# Designing a minibinder against a bacterial CopZ zinc binding domain-containing protein

Target sequence: MEKELFKKCNCCGSTWRSIDDFLSDPAIKLIGYQANFVELELGLFLFNHSCGSTMSIEVQTFSHLYDGPFFKKRMTGSPTCQGLCIKRHELGRCPTECECAYVREVMQIIQAWPKKSHVHASG

Starting binder: SERMERILRGFPEDHLERALSFYRDAAKNGKPNYKDDYAYIMDVEDLLPKEIVEIIEDVLRRRR

Folding the sequences together gives this model.
């Protein structure tokens, strides 16, 4: 039977079979977001693994997690833009009605994802 | 690779310049530091630093 593969850590070889397997793993922490200023959905969520490496996953992999409002105009560089997207380690919500704001809502969902208990050894 | 190029086309020019410096150094020294601040780019696709250099150079060239 073939193994499902969602993501592999190229540094240590760990694998995850699904979004839930990955996001619920206590060894995985969202640490950043590299915005894409041409194709928003090709931005990269940056995850630290306990082995010390950083993994990149495209925004579009997780965009379905959010079902709230979407805005059509990207406000980068406007007077109302707070410049959060140029700060790779900024994980907070965007207060502006910007096309990119939903990405930061997805980041809140990811940060709040329930983590598996690894103290329970029921194997 | 076309996927890496599409992703990198969306990066600011100054960020691409810093990434280029990192990957040129990695190509010269043989192995990238997977813990470096720019190592996340090579995780996008399993490419060699030299290949990533070529892609970054192409993206920058097309902007100028």
């Amino acid at each position: 039977m073939e193994k499902e593969l969602f993501k592999k850590c190229n540094c240590c070889g760990s694998t995850w079979r699904s979004i839930d397997d990955f996001l619920s793993d206590p060894a995985i922490k969202l640490i950043g977001y590299q915005a894409n200023f041409v194709e928003l959905e090709l931005g990269l969520f940056l995850f630290n693994h306990s082995c010390g490496s950083t993994m990149s996953i495209e925004v579009q992999t997780f965009s379905h997690l959010y079902d709230g409002p979407f805005f059509k105009k990207r406000m980068t560089g406007s007077p109302t833009c707070q410049g959060l997207c140029i700060k790779r380690h900024e994980l907070g919500r965007c207060p502006t009605e910007c096309e990119c704001a939903y990405v930061r809502e997805v980041m809140q969902i990811i940060q709040a994802w329930p983590k598996k208990s690894h103290v329970h050894a029921s194997g | 690779s076309e996927r890496m190029e599409r992703i990198l086309r969306g990066f600011p020019e100054d960020h691409l310049e810093r990434a280029l410096s990192f990957y040129r150094d990695a190509a010269k020294n043989g192995k990238p530091n997977y813990k470096d601040d720019y190592a996340y780019i090579m995780d996008v696709e399993d490419l060699l630093p030299k290949e990533i250099v070529e892609i970054i150079e192409d993206v920058l060239r097309r902007r100028r």

All structures and binding outcomes described here are computed, not measured.

## 1. D37E

What does lengthening binder loop residue Asp37 with D37E do?

Result: The mutant ranks about the same, so the starting design remains the incumbent. Glu37 keeps the salt bridge to target Arg88 and trades a backbone hydrogen bond for packing against it. Either acid appears to suit this positive neighbour.

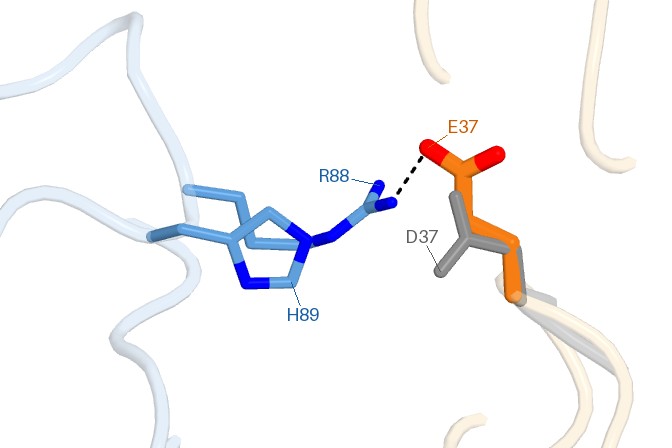
D37E beside target Arg88 and His89, with the old side chain gray, the new one orange and target residues blue. These views use one predicted model apiece and draw its polar contacts as dashes; the text counts only contacts that most of the models share.

## 2. H15Y, K35N, D37K, V44I

How do H15Y, K35N, D37K and V44I fare together?

Result: The mutant is a poorer predicted binder. Lys37 puts positive charge beside target Arg88 and forfeits the salt bridge, a plausible cost. Tyr15 hydrogen-bonds to Arg88 instead of target Gln34, while Asn35 only grazes target Gly52.

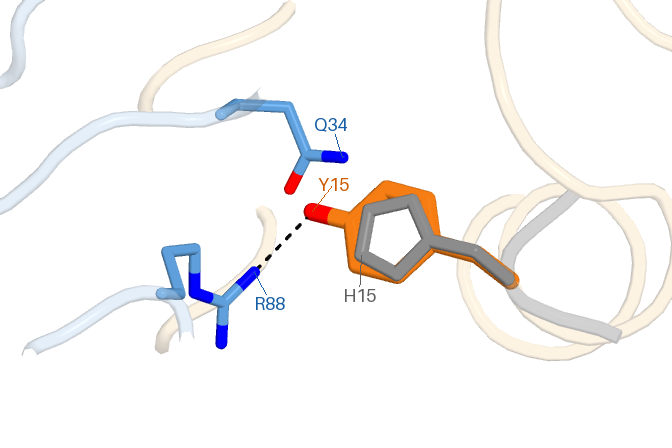
H15Y with target Gln34 and Arg88.

## 3. R6E, Y34D, D43F, D46E

What follows from combining R6E, Y34D, D43F and D46E?

Result: A large predicted loss. In helix 1, Glu6 turns a salt bridge with target Glu39 into a meeting of like charges. Phe43 gives up the bridge to target Lys7, and Asp34 leaves target Cys11. Glu46's new hydrogen bond to target Asn10 apparently cannot compensate.

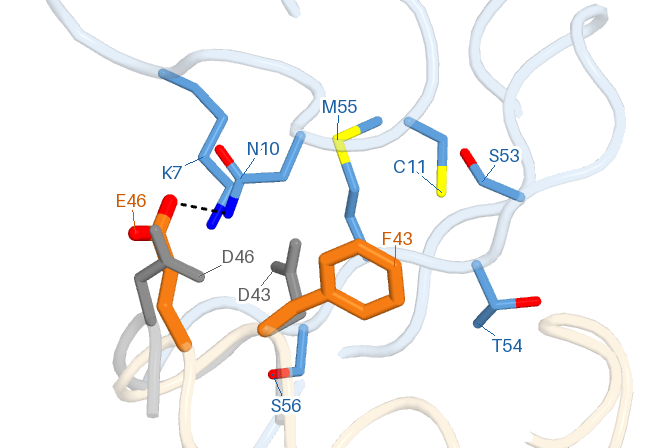
D43F and D46E near target Lys7, Asn10 and Thr54.

## 4. R3E, I7G, F11Q, K35F

How does the binder respond to R3E, I7G, F11Q and K35F?

Result: It ranks far worse, and no reliable pose emerges. In the incumbent, Arg3 pairs with target Glu58, Ile7 lies against target Leu42 and Leu44, and Phe11 against target Gln34. Reversing the charge and removing nonpolar bulk may undermine helix 1's docking.

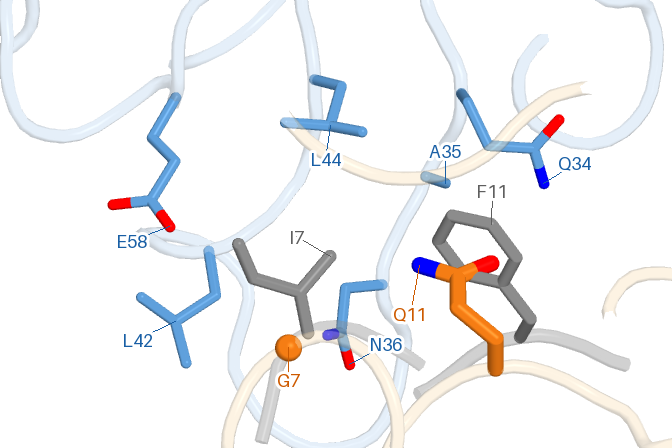
I7G and F11Q with target Gln34, Leu42 and Leu44.

## 5. D43F

What does D43F do alone, in binder helix 3?

Result: The mutant is predicted to bind more weakly. The ring touches a broad patch, including target Asn10, Cys11 and Met55, but loses the aspartate's salt bridge to target Lys7 and hydrogen bond to the target Ser56 backbone. Those polar links seem worth more than extra packing.

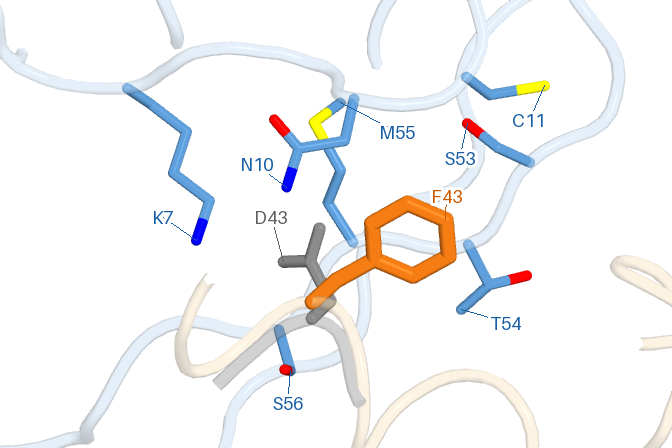
D43F among target Lys7, Asn10, Met55 and Ser56.

## 6. H15E, V44I, E45Q, I55V

What is the effect of H15E, V44I, E45Q and I55V?

Result: A predicted gain, and this mutant becomes the incumbent. In helix 2, Glu15 forms a salt bridge with target Arg88, replacing histidine's hydrogen bond to target Gln34. Ile44 packs on target Leu44 as valine did; Gln45 and Val55 make no lasting target contact. The bridge is a likely contributor, though no mutation is isolated.

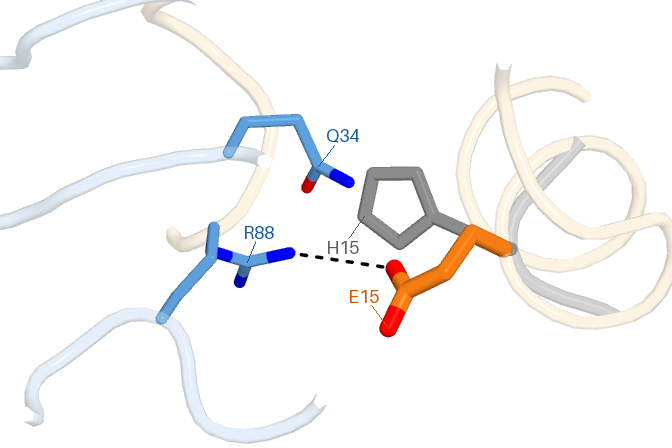
H15E with target Gln34 and Arg88.

## 7. M4L, E15Q, D37P, L47F

Where do M4L, E15Q, D37P and L47F leave the design?

Result: It ranks worse. Two links to target Arg88 disappear, which may explain why: neutral Gln15 turns to target Gln34, and Pro37 loses Asp37's backbone hydrogen bond. Binder positions 4 and 47 have no steady target contact either way.

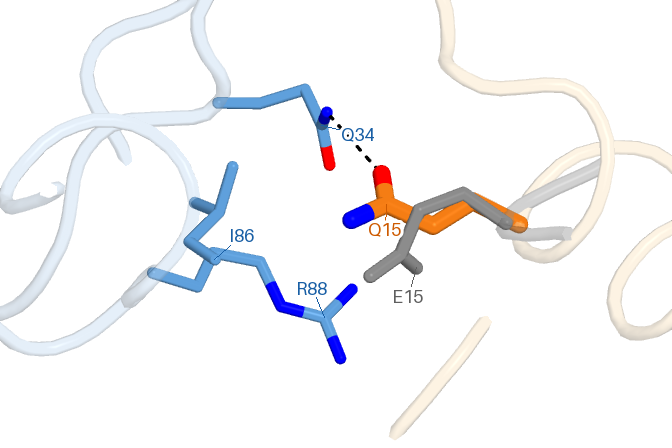
E15Q near target Gln34, Ile86 and Arg88.

## 8. G10N

What happens when G10N adds a side chain in binder helix 1?

Result: The mutation is predicted to be very damaging. Gly10 makes a backbone-to-backbone hydrogen bond with target Phe37. Asn10 reaches target Asn36 and Val38 instead, and binder Pro12 stops packing on Phe37. The side chain probably prevents the backbones from approaching closely.

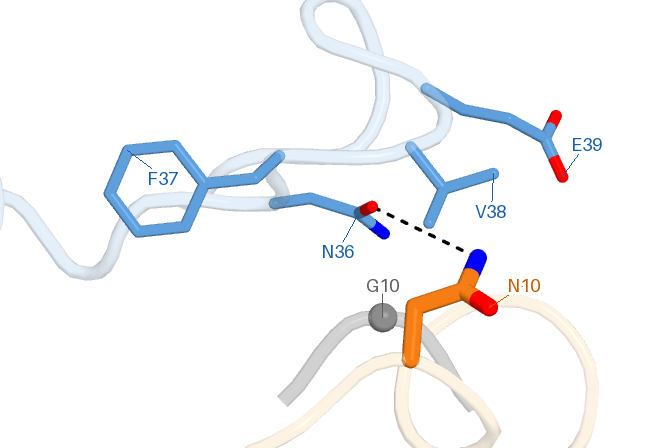
G10N beside target Asn36, Phe37 and Val38.

## 9. R9K, F11I, K35R, D37Q

How does the combination R9K, F11I, K35R and D37Q compare?

Result: Predicted binding is weaker. Gln37 loses the backbone hydrogen bond to target Arg88 and scarcely reaches it, one possible cause. Arg35 adds a hydrogen bond to the target Cys51 backbone, while Lys9 and Ile11 keep their predecessors' partners.

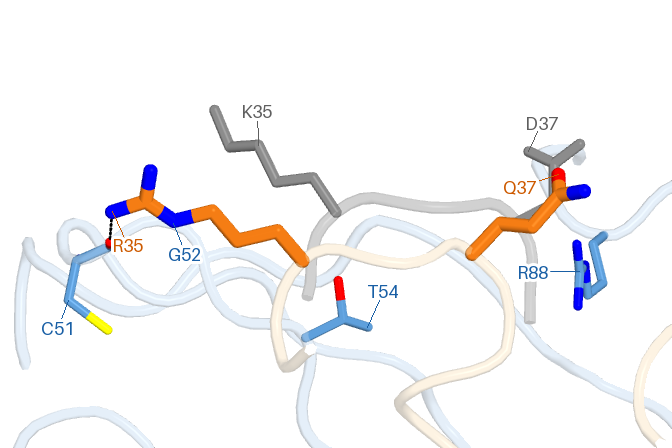
K35R and D37Q with target Cys51, Gly52 and Arg88.

## 10. G10W

What does an aromatic ring at binder position 10, G10W, bring?

Result: A large predicted loss. Trp10 rests on target Val38, but both the backbone bond and binder Pro12's packing with target Phe37 vanish. Binder Ile7 and Tyr40 also lose hydrogen bonds. As with asparagine, there seems to be too little room.

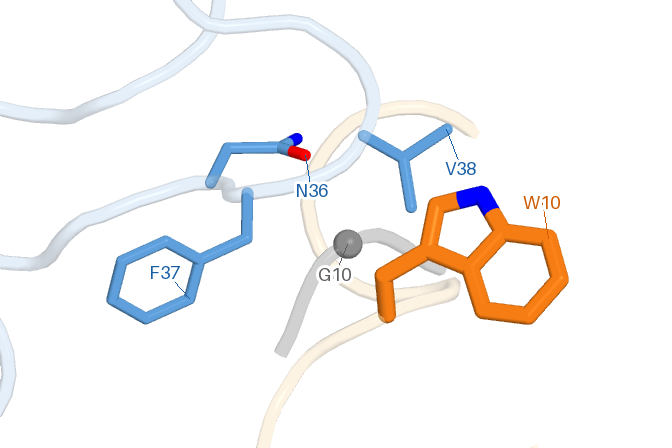
G10W beside target Asn36, Phe37 and Val38.

## 11. Y34I

How does Y34I, in the binder loop before helix 3, perform?

Result: The mutant is predicted to bind more tightly and becomes the incumbent. Ile34 keeps tyrosine's packing on target Cys11 but drops its contact with target Ser53 and backbone bond with target Thr54. A compact nonpolar group may suit the cysteine, but the contacts do not explain the gain.

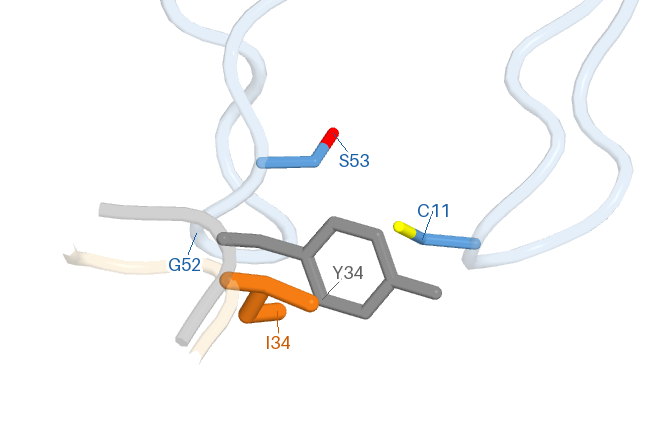
Y34I near target Cys11, Gly52 and Ser53.

## 12. R3Y, I7A, F11L, D37G

What comes of R3Y, I7A, F11L and D37G?

Result: The mutant is a far poorer predicted binder, with no trustworthy placement on the target. Tyr3 lacks the charge to pair with target Glu58, and Ala7 offers target Leu44 less surface. Mutant 4 also changed positions 3, 7 and 11, suggesting that this group anchors the binder.

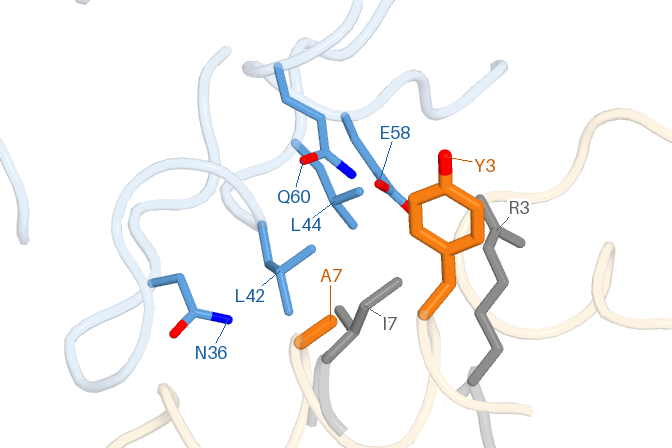
I7A and R3Y, laid onto the incumbent's pose, near target Leu42, Leu44 and Glu58.

## 13. R9G, I34T, K35R, I44F

What do R9G, I34T, K35R and I44F do jointly?

Result: The mutant ranks far worse. Thr34 leaves target Cys11 but hydrogen-bonds to target Gly52 and Thr54, Arg35 bonds to target Asn48 and His49, and Phe44 adds packing on target Glu58. These contacts give no clear explanation; Gly9 might destabilize helix 1.

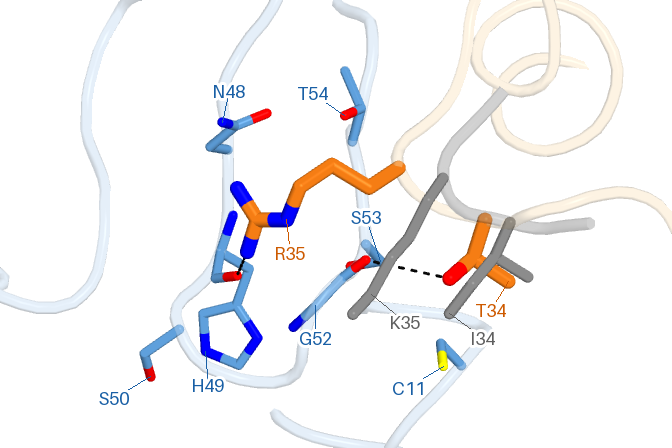
K35R and I34T near target Cys11, Asn48, His49 and Gly52.

## 14. D43T

How does a small, neutral side chain fare in D43T?

Result: The mutation is predicted to be damaging. Thr43 keeps the contacts with target Met55 and the Ser56 backbone, even adding a hydrogen bond to Ser56. The salt bridge to target Lys7 is lost, as with phenylalanine, suggesting that charge matters here.

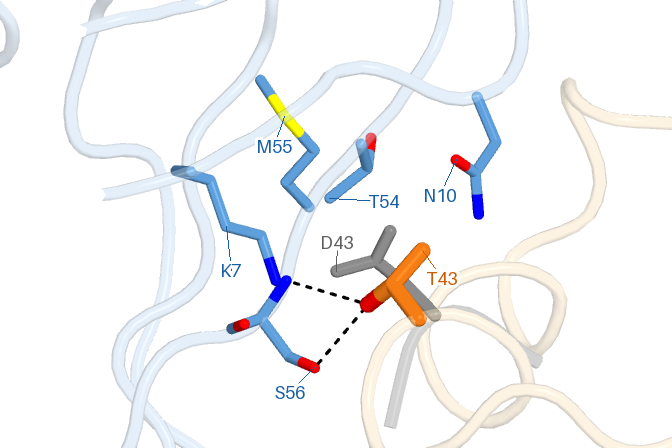
D43T with target Lys7, Met55 and Ser56.

## 15. R3N, I7R, I34M, D43Q

What results from R3N, I7R, I34M and D43Q?

Result: A predicted loss. Arg7 takes over the salt bridge to target Glu58 that Asn3 abandons, but gives up packing on target Leu44. Met34 and Gln43 both reach target Asn10, yet the bridge to target Lys7 is again missing. Any of these exchanges could contribute.

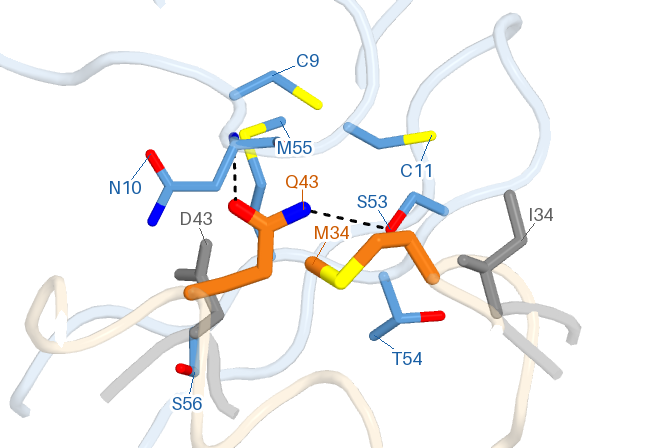
D43Q and I34M near target Asn10, Cys11 and Met55.

## 16. F11W

What does enlarging the binder's loop aromatic with F11W do?

Result: The mutant is predicted to bind more weakly. Trp11 still lies on target Gln34, and binder Asp37 regains a salt bridge with target Arg88. However, binder Tyr40 loses its packing on Gln34 and backbone bond to target Ser56, so the larger ring may displace it.

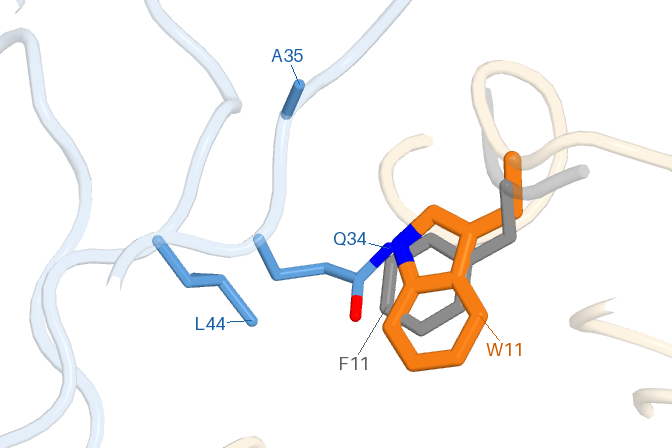
F11W with target Gln34, Ala35 and Leu44.

## 17. R3V, R6K, E15P, I34R

How do R3V, R6K, E15P and I34R work out?

Result: The design ranks worse, plausibly through lost charge pairing. Val3, Lys6 and Pro15 fail to keep the salt bridges to target Glu58, Glu39 and Arg88, respectively, although lysine remains positive. Arg34 also leaves target Cys11.

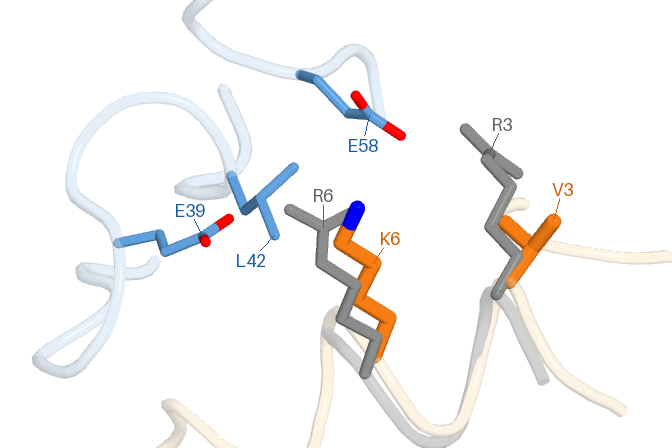
R6K and R3V with target Glu39, Leu42 and Glu58.

## 18. E15Q, I34Y, D37P, L48K

What is the outcome of E15Q, I34Y, D37P and L48K?

Result: The mutant is a poorer predicted binder. As in mutant 7, Gln15 and Pro37 surrender their bonds to target Arg88. Tyr34 reverses an advantageous mutation and here only brushes target Gly52, while Lys48 makes no steady target contact.

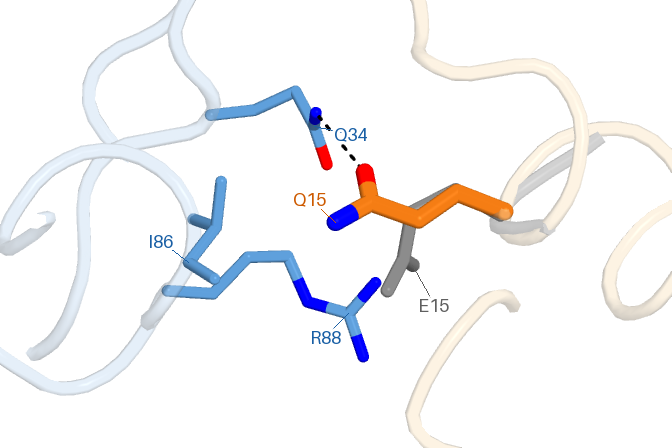
E15Q near target Gln34, Ile86 and Arg88.

## What this target wants

Mutant 11 is the best design, carrying H15E, Y34I, V44I, E45Q and I55V. It ranks far better than the start, with a confidently predicted interface.

Final binder: SERMERILRGFPEDELERALSFYRDAAKNGKPNIKDDYAYIMDIQDLLPKEIVEVIEDVLRRRR

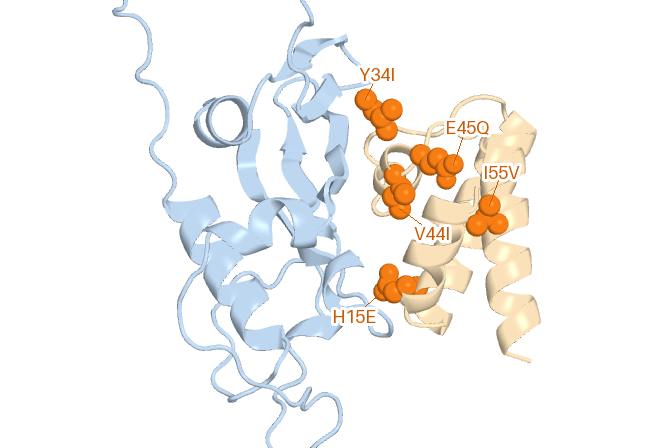
The final complex, with the target pale blue, the binder pale orange and mutated side chains as orange spheres.

The predictions favor matched charges: binder Arg3 and Arg6 opposite target Glu58 and Glu39, Glu15 opposite target Arg88, and Asp43 opposite target Lys7. Only Asp43 among these is supported by single mutations. Binder Asp37 also meets Arg88, and glutamate is tolerated there in the starting design.

They favor glycine at binder position 10, letting the backbone meet target Phe37 while Pro12 packs against it. Nonpolar packing comes from binder Ile7 and Ile44 on target Leu44, Phe11 on target Gln34, and Ile34 on target Cys11. Binder Tyr40, never mutated, spans target Gln34, Leu44, Leu46 and Arg88.

The predictions argue against a side chain at binder position 10, tryptophan at 11, a neutral residue at 43, and stripping charge and bulk from 3, 7 and 11 together. Extra contacts alone repeatedly fail to bring a predicted gain.